User: The target is a HicA family toxin from a type II toxin-antitoxin system in Verrucomicrobiota, and the binder is an 82-residue minibinder.

Target sequence: MPKPISRRELIRRLKLLGWSGPYGGGKHMNMVNSQGRPIPIPNPHGGDIDWSLTKRILQQAGIDPNEWDKLA

Starting binder: SEEVYAEVYRIAKAAGSPKIKSTFIQAYFAAQDKGMSDEEFVKEAIRLLRRLRRENRGDPELVRRTTNVIAGLKKVLKKVQQ

Predicted complex (target, then binder):
Amino acid sequence: MPKPISRRELIRRLKLLGWSGPYGGGKHMNMVNSQGRPIPIPNPHGGDIDWSLTKRILQQAGIDPNEWDKLA
Amino acid sequence: SEEVYAEVYRIAKAAGSPKIKSTFIQAYFAAQDKGMSDEEFVKEAIRLLRRLRRENRGDPELVRRTTNVIAGLKKVLKKVQQ
């Protein structure tokens, strides 16, 4: 099971995959892809983002977990 | 529609302003939450950009950039009304 990552690391990897942000405008901060589709990014209170939450973000973003892992 | 969302985002992104991108996101979620048509979405984006411009009268560059984006969105509006 992949280790938890920081919000900063989540954002860094999303940027490498072509997402930009984060930006306001909704209930949460969002990253957006090249087509303008926003995905919400968590703001963890005092901790890293666990794998279950990261996995849900990857599913929303259409990102292959294997390609994601290579960016570690 | 994904095509109209992408076209509006392309215009908003080209302005190079985080506030304009945030305004796009606001319009996007309003459209999803209320089940807006493409016409309603583009009108909502224009409405929100006019509000952003009003609230930022003291920032001439943002006023200029929002005015340019609004002009682009009016062309998209005309297209989706056909």
């Amino acid at each position: 099971m992949p280790k938890p990552i920081s919000r900063r690391e989540l954002i860094r990897r999303l940027k490498l995959l072509g997402w930009s942000g984060p930006y306001g405008g909704g209930k949460h901060m969002n990253m957006v892809n090249s087509q303008g589709r926003p995905i919400p990014i968590p703001n963890p209170h005092g901790g890293d983002i666990d794998w279950s939450l990261t996995k849900r973000i990857l599913q929303q973003a259409g990102i292959d977990p294997n390609e994601w892992d290579k960016l570690a | 529609s994904e095509e109209v969302y992408a076209e509006v985002y392309r215009i908003a992104k080209a302005a190079g302003s985080p506030k304009i991108k945030s305004t796009f996101i606001q319009a996007y979620f309003a459209a999803q939450d209320k089940g807006m048509s493409d016409e309603e979405f583009v009108k909502e984006a224009i409405r929100l950009l006019r509000r952003l411009r009003r609230e930022n009268r003291g920032d001439p560059e943002l006023v200029r950039r929002t005015t340019n984006v609004i002009a682009g969105l009016k062309k998209v509006l005309k297209k989706v009304q056909q």

Where do they meet?

Expert: The site spans the target's strand residues Asn30, Val32, Asn33 and Gly36 to Pro38, and its loop residues Ser20, Tyr23 to Gly25, Ser34 and Gln35. The binder's second helix supplies most contacts, joined by Tyr9 from the first. All structures and binding changes here come from computational prediction, with nothing measured in a lab. Each candidate is compared with the parent sequence, meaning the best design so far.

User: What does Ala6Met do in the binder's first helix?

Expert: It is predicted to bind far worse. Ala6 only grazes target Gln35, and with methionine the binder has no reliable placement. The longer side chain may not fit beside that loop.

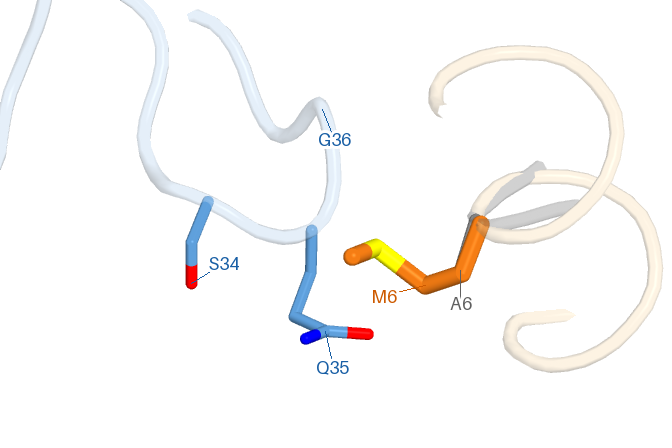
Ala6Met laid onto the parent's pose near target Ser34, Gln35 and Gly36, with the old side chain gray, the new one orange and target residues blue. Dashes in these pictures mark polar contacts in a single prediction; the discussion ignores those that don't recur across predictions.

User: And Tyr9Leu, one turn along?

Expert: This substitution is expected to hurt badly. Tyr9 lies against target Val32, Ser34, Gln35 and Gly36, whereas the leucine candidate's position is uncertain. Leucine probably cannot cover the surface that a broad aromatic ring does.

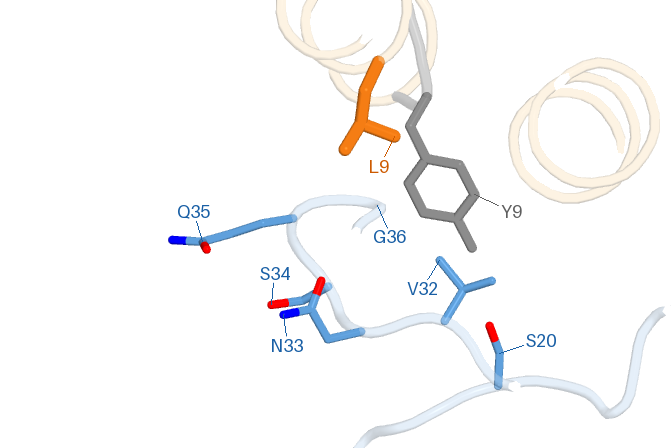
Tyr9Leu with target Ser20 and Val32 through Gly36.

User: How does Ala6Ile fare?

Expert: It scores far below the parent sequence. Alanine's light touch on target Gln35 gives way to an unsettled complex. As with methionine, the added bulk may be too much.

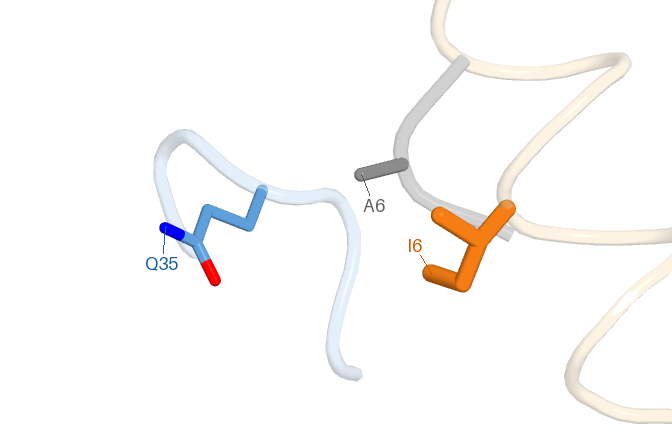
Ala6Ile beside target Gln35.

User: What about Ser22His, in the second helix?

Expert: Predicted binding is much worse. Ser22 hydrogen-bonds to the backbone of target Gly24, and no dependable arrangement emerges with histidine. A small hydroxyl can approach a backbone closely, which an imidazole ring may be unable to do here.

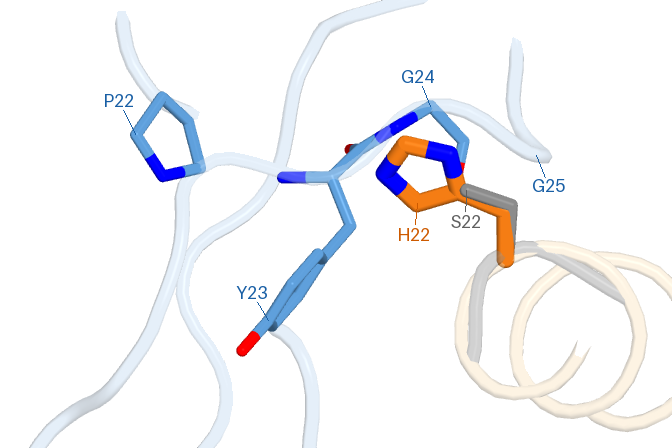
Ser22His laid onto the parent's pose, with target Pro22 through Gly25.

User: What happens with Tyr28Phe?

Expert: It is expected to reduce affinity sharply. Tyr28, in the second helix, rests against target Pro38, but the phenylalanine candidate cannot be placed with confidence. Only the hydroxyl is removed, and the contacts do not explain why that matters.

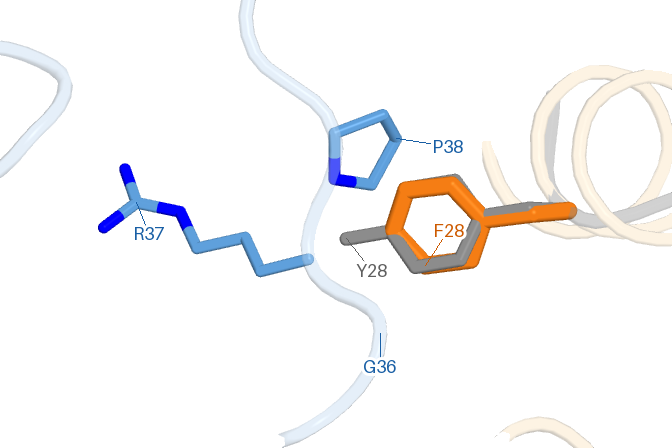
Tyr28Phe laid onto the parent's pose, with target Gly36, Arg37 and Pro38.

User: And Ala6Glu?

Expert: It is predicted to bind far worse, so the starting design remains the parent sequence. Alanine brushes target Gln35, while glutamate leaves the binding mode unresolved. Size could again be the problem, perhaps compounded by charge.

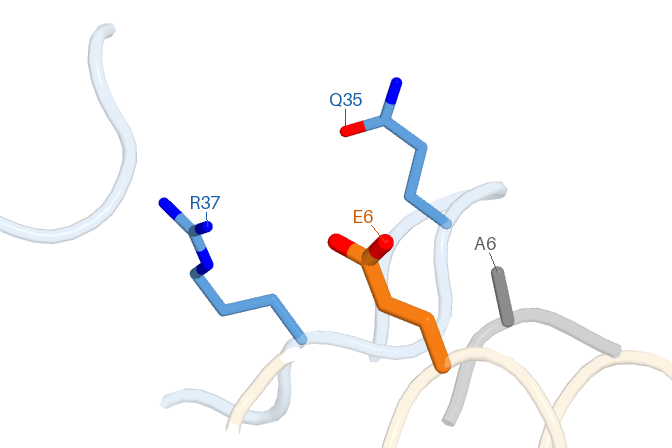
Ala6Glu near target Gln35 and Arg37.

User: What does Lys21Ala do?

Expert: It is predicted to bind better and is carried forward. In the second helix, Lys21 both leans on and hydrogen-bonds to target Tyr23. Alanine keeps the packing without the bond, and binder Tyr9 loses its contact with target Gln35. Those losses do not explain a gain, though a compact, helix-favoring residue may sit against the ring more easily than flexible lysine.

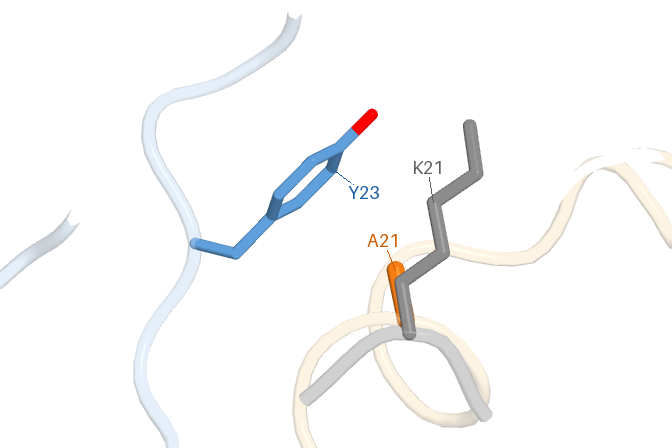
Lys21Ala beside target Tyr23.

User: How does Ile25Leu compare with that new parent?

Expert: It scores far below it. From the second helix, Ile25 reaches target Tyr23, Gly25, Asn30 and Val32, at the center of the site. Leucine yields no trustworthy complex despite its equal size, suggesting that side-chain shape matters here.

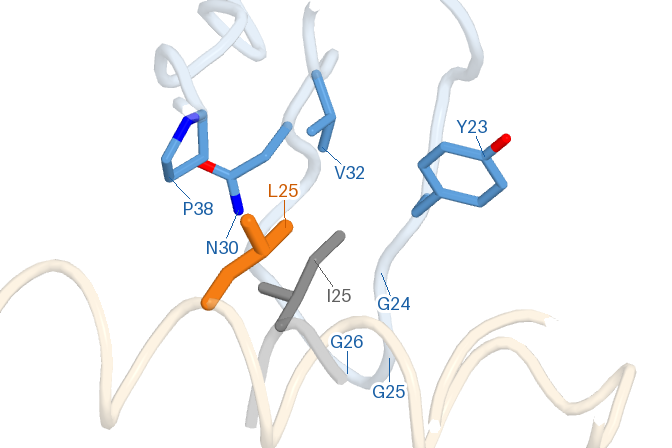
Ile25Leu amid target residues including Tyr23, Gly25, Asn30 and Val32.

User: What about Lys13Val, in the first helix?

Expert: A large drop in affinity is expected. Lys13 hardly meets target Ser20, yet with valine the binder's placement becomes uncertain. That faint contact explains little, but valine's poor fit to helical backbones may contribute.

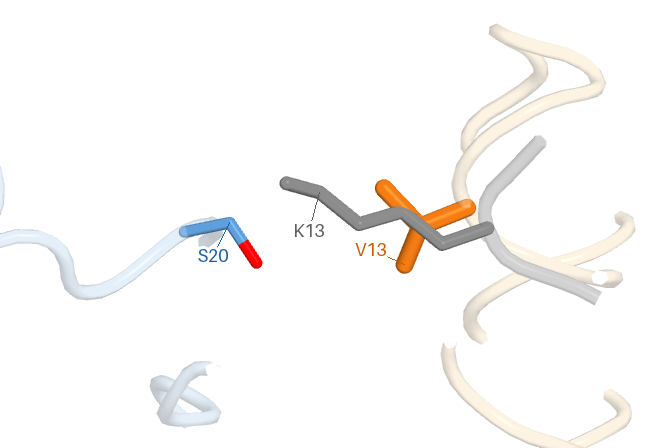
Lys13Val near target Ser20.

User: And Phe24Tyr, in the second?

Expert: This is expected to enhance affinity, and it joins Lys21Ala in the parent sequence. Phe24 sits against target Gly36, and tyrosine preserves that contact while adding a hydrogen bond to the same residue's backbone. The gain plausibly comes from giving an exposed strand backbone a polar partner without sacrificing the ring.

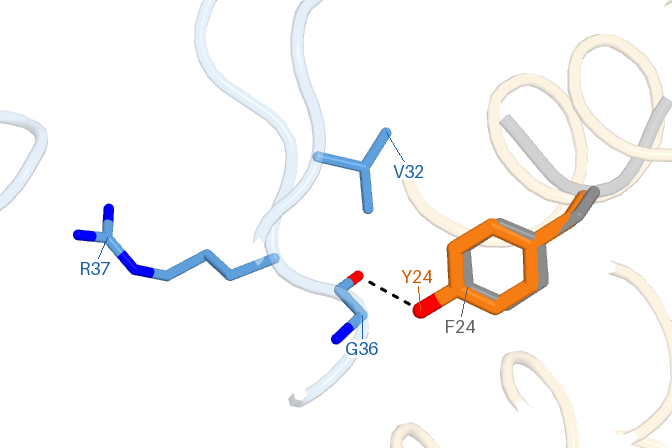
Phe24Tyr with target Val32, Gly36 and Arg37.

User: What is the effect of Ala21Phe?

Expert: The candidate is predicted to bind much worse. Alanine contacts target Tyr23, and phenylalanine reaches Val32 as well. Binder Tyr9 regains target Gln35, and binder Gln26 gains a backbone-to-backbone hydrogen bond with target Gly25. However, binder Ile25 loses target Asn30 and Val32, so the ring appears to displace packing that matters more than what it adds.

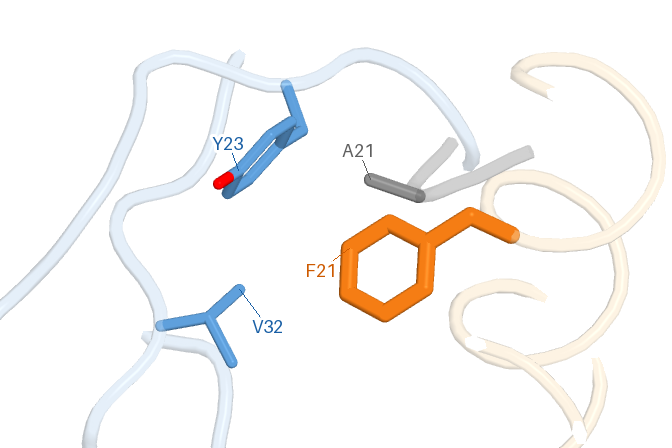
Ala21Phe with target Tyr23 and Val32.

User: How about Ala6Thr?

Expert: It scores about level with the parent sequence and is not kept. In this parent, Ala6 nestles against target Gln35, and threonine adds a hydrogen bond to that residue's backbone. Binder Pro18 also gains contact with target Tyr23, and binder Gln26 a backbone-to-backbone bond with target Gly25. Threonine seems small enough to fit, but the extra bonds may merely replace bonds to water.

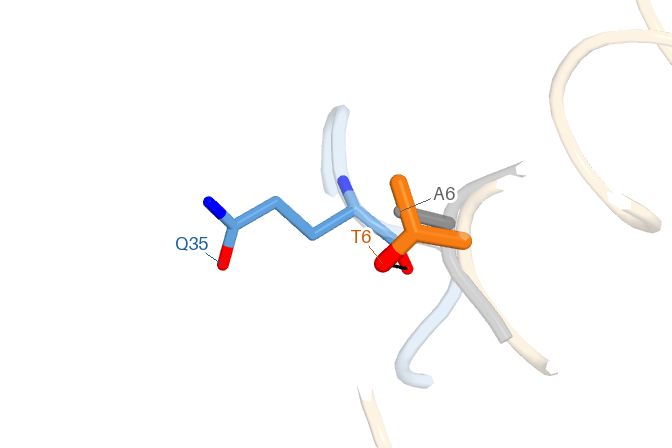
Ala6Thr beside target Gln35.

User: And Tyr5Phe, next door?

Expert: Predicted binding is essentially unchanged, so Tyr5 stays. Either ring only skims target Gln35, which suggests the hydroxyl contributes little. Binder Pro18 picks up target Tyr23 with no evident benefit.

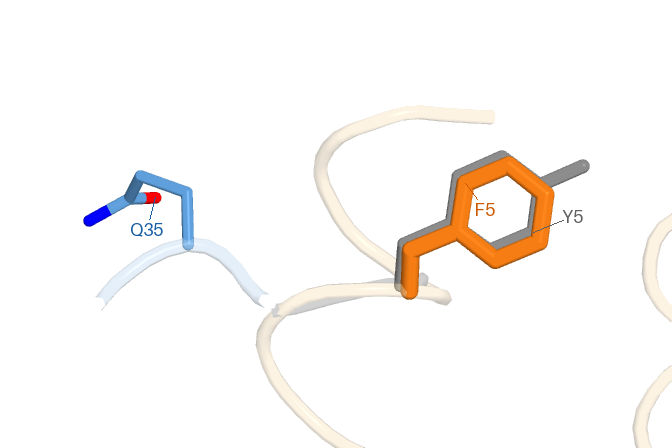
Tyr5Phe near target Gln35.

User: What does Lys13Phe do?

Expert: It is expected to hurt. Lysine's faint contact with target Ser20 is replaced by packing against target Tyr23 and Val32, and binder Tyr9 regains target Gln35. These added contacts do not account for the decline, although the ring may crowd a patch that binder Ile25 already covers.

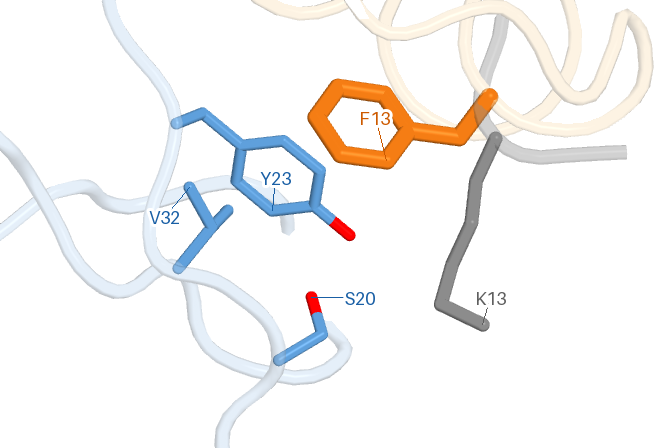
Lys13Phe with target Ser20, Tyr23 and Val32.

User: And Lys13Ser?

Expert: This candidate scores about the same as the parent sequence, which keeps its lysine. The glancing contact with target Ser20 goes, serine finds no lasting partner on the target, and binder Pro18 gains target Tyr23. The positive charge therefore looks dispensable, and the trouble with valine and phenylalanine probably lies in what they introduce.

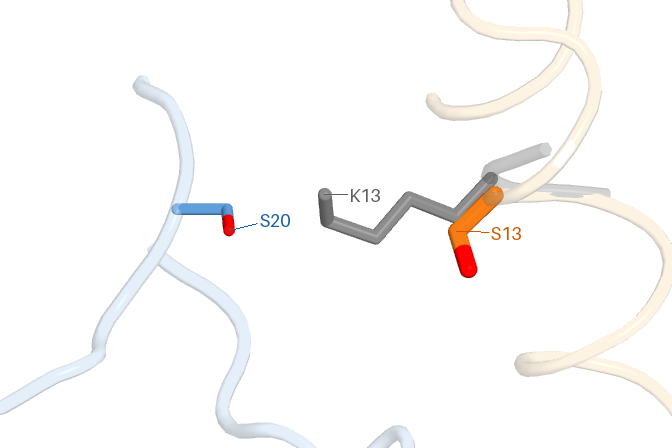
Lys13Ser near target Ser20.

User: How does Tyr28Ser fare?

Expert: It is predicted to bind far worse. Tyrosine lies against target Pro38, which serine scarcely reaches, and a new hydrogen bond from binder Lys13 to target Ser20 does not compensate. Aromatic rings often stack well on proline, but given the phenylalanine result, this position seems to need the whole tyrosine.

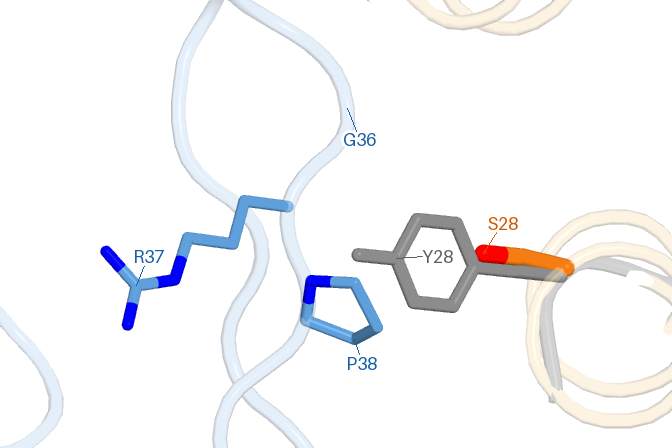
Tyr28Ser with target Gly36, Arg37 and Pro38.

User: What about Ile25Phe?

Expert: It is expected to reduce affinity greatly. Ile25 fits against target Tyr23, Asn30 and Val32 in this parent, while phenylalanine leaves no well-defined complex. Together with leucine, this suggests that hydrophobicity is insufficient without isoleucine's shape.

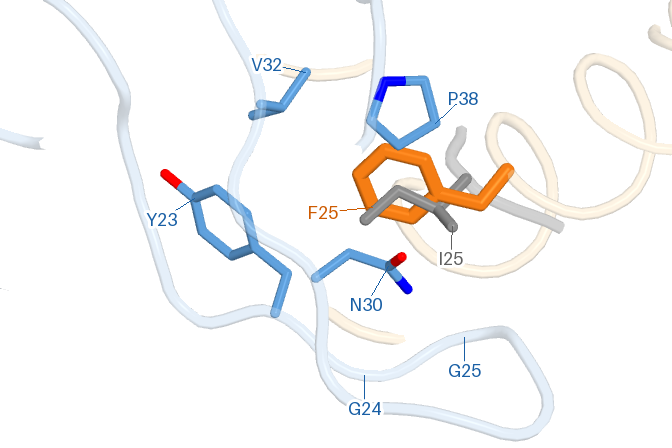
Ile25Phe amid target residues including Tyr23, Asn30 and Val32.

User: Which design comes out best overall?

Expert: Lys21Ala + Phe24Tyr, which scores far above the starting design and has a confidently predicted interface.

Its sequence is: SEEVYAEVYRIAKAAGSPKIASTYIQAYFAAQDKGMSDEEFVKEAIRLLRRLRRENRGDPELVRRTTNVIAGLKKVLKKVQQ

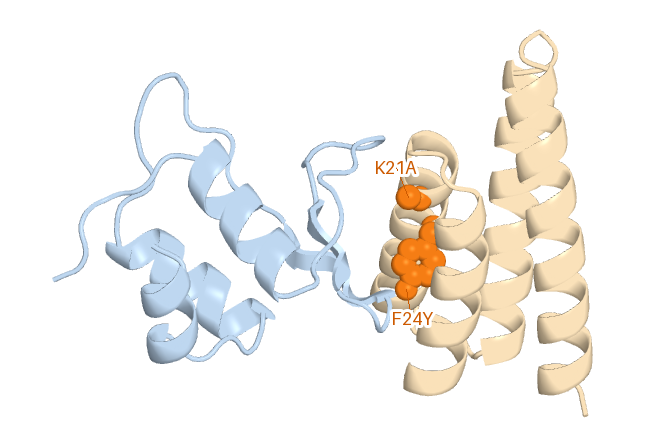
The whole final complex, with the target pale blue, the binder pale orange and the side chains changed by Lys21Ala + Phe24Tyr as orange spheres.

User: So what does this target want from a binder?

Expert: The predictions favor a helix that fits closely against the target's strands and glycine-rich loop. Binder Ile25 occupies the center, against target Tyr23, Asn30 and Val32. Aromatic binder residues surround it: Tyr9 over target Val32, Ser34 and Gly36, Tyr28 on target Pro38, and Phe29 on target Asn30 and Pro38. Hydrogen bonds go to the target's backbone, from binder Ser22 to Gly24, Tyr24 to Gly36, and Gln26 to Gly25. No candidate varies Gln26 or Phe29, so their roles rest on modelled contacts alone.

At the binder's edges, the predictions favor alanine at position 21, a small residue such as alanine or threonine at 6, and a polar one such as lysine or serine at 13, while 5 accepts tyrosine or phenylalanine. They argue against bulk at 6, 21 and 22, valine or phenylalanine at 13, reshaping Ile25, and trimming Tyr9 or Tyr28. Extra contacts alone do not ensure better predicted binding, especially when the central packing is lost.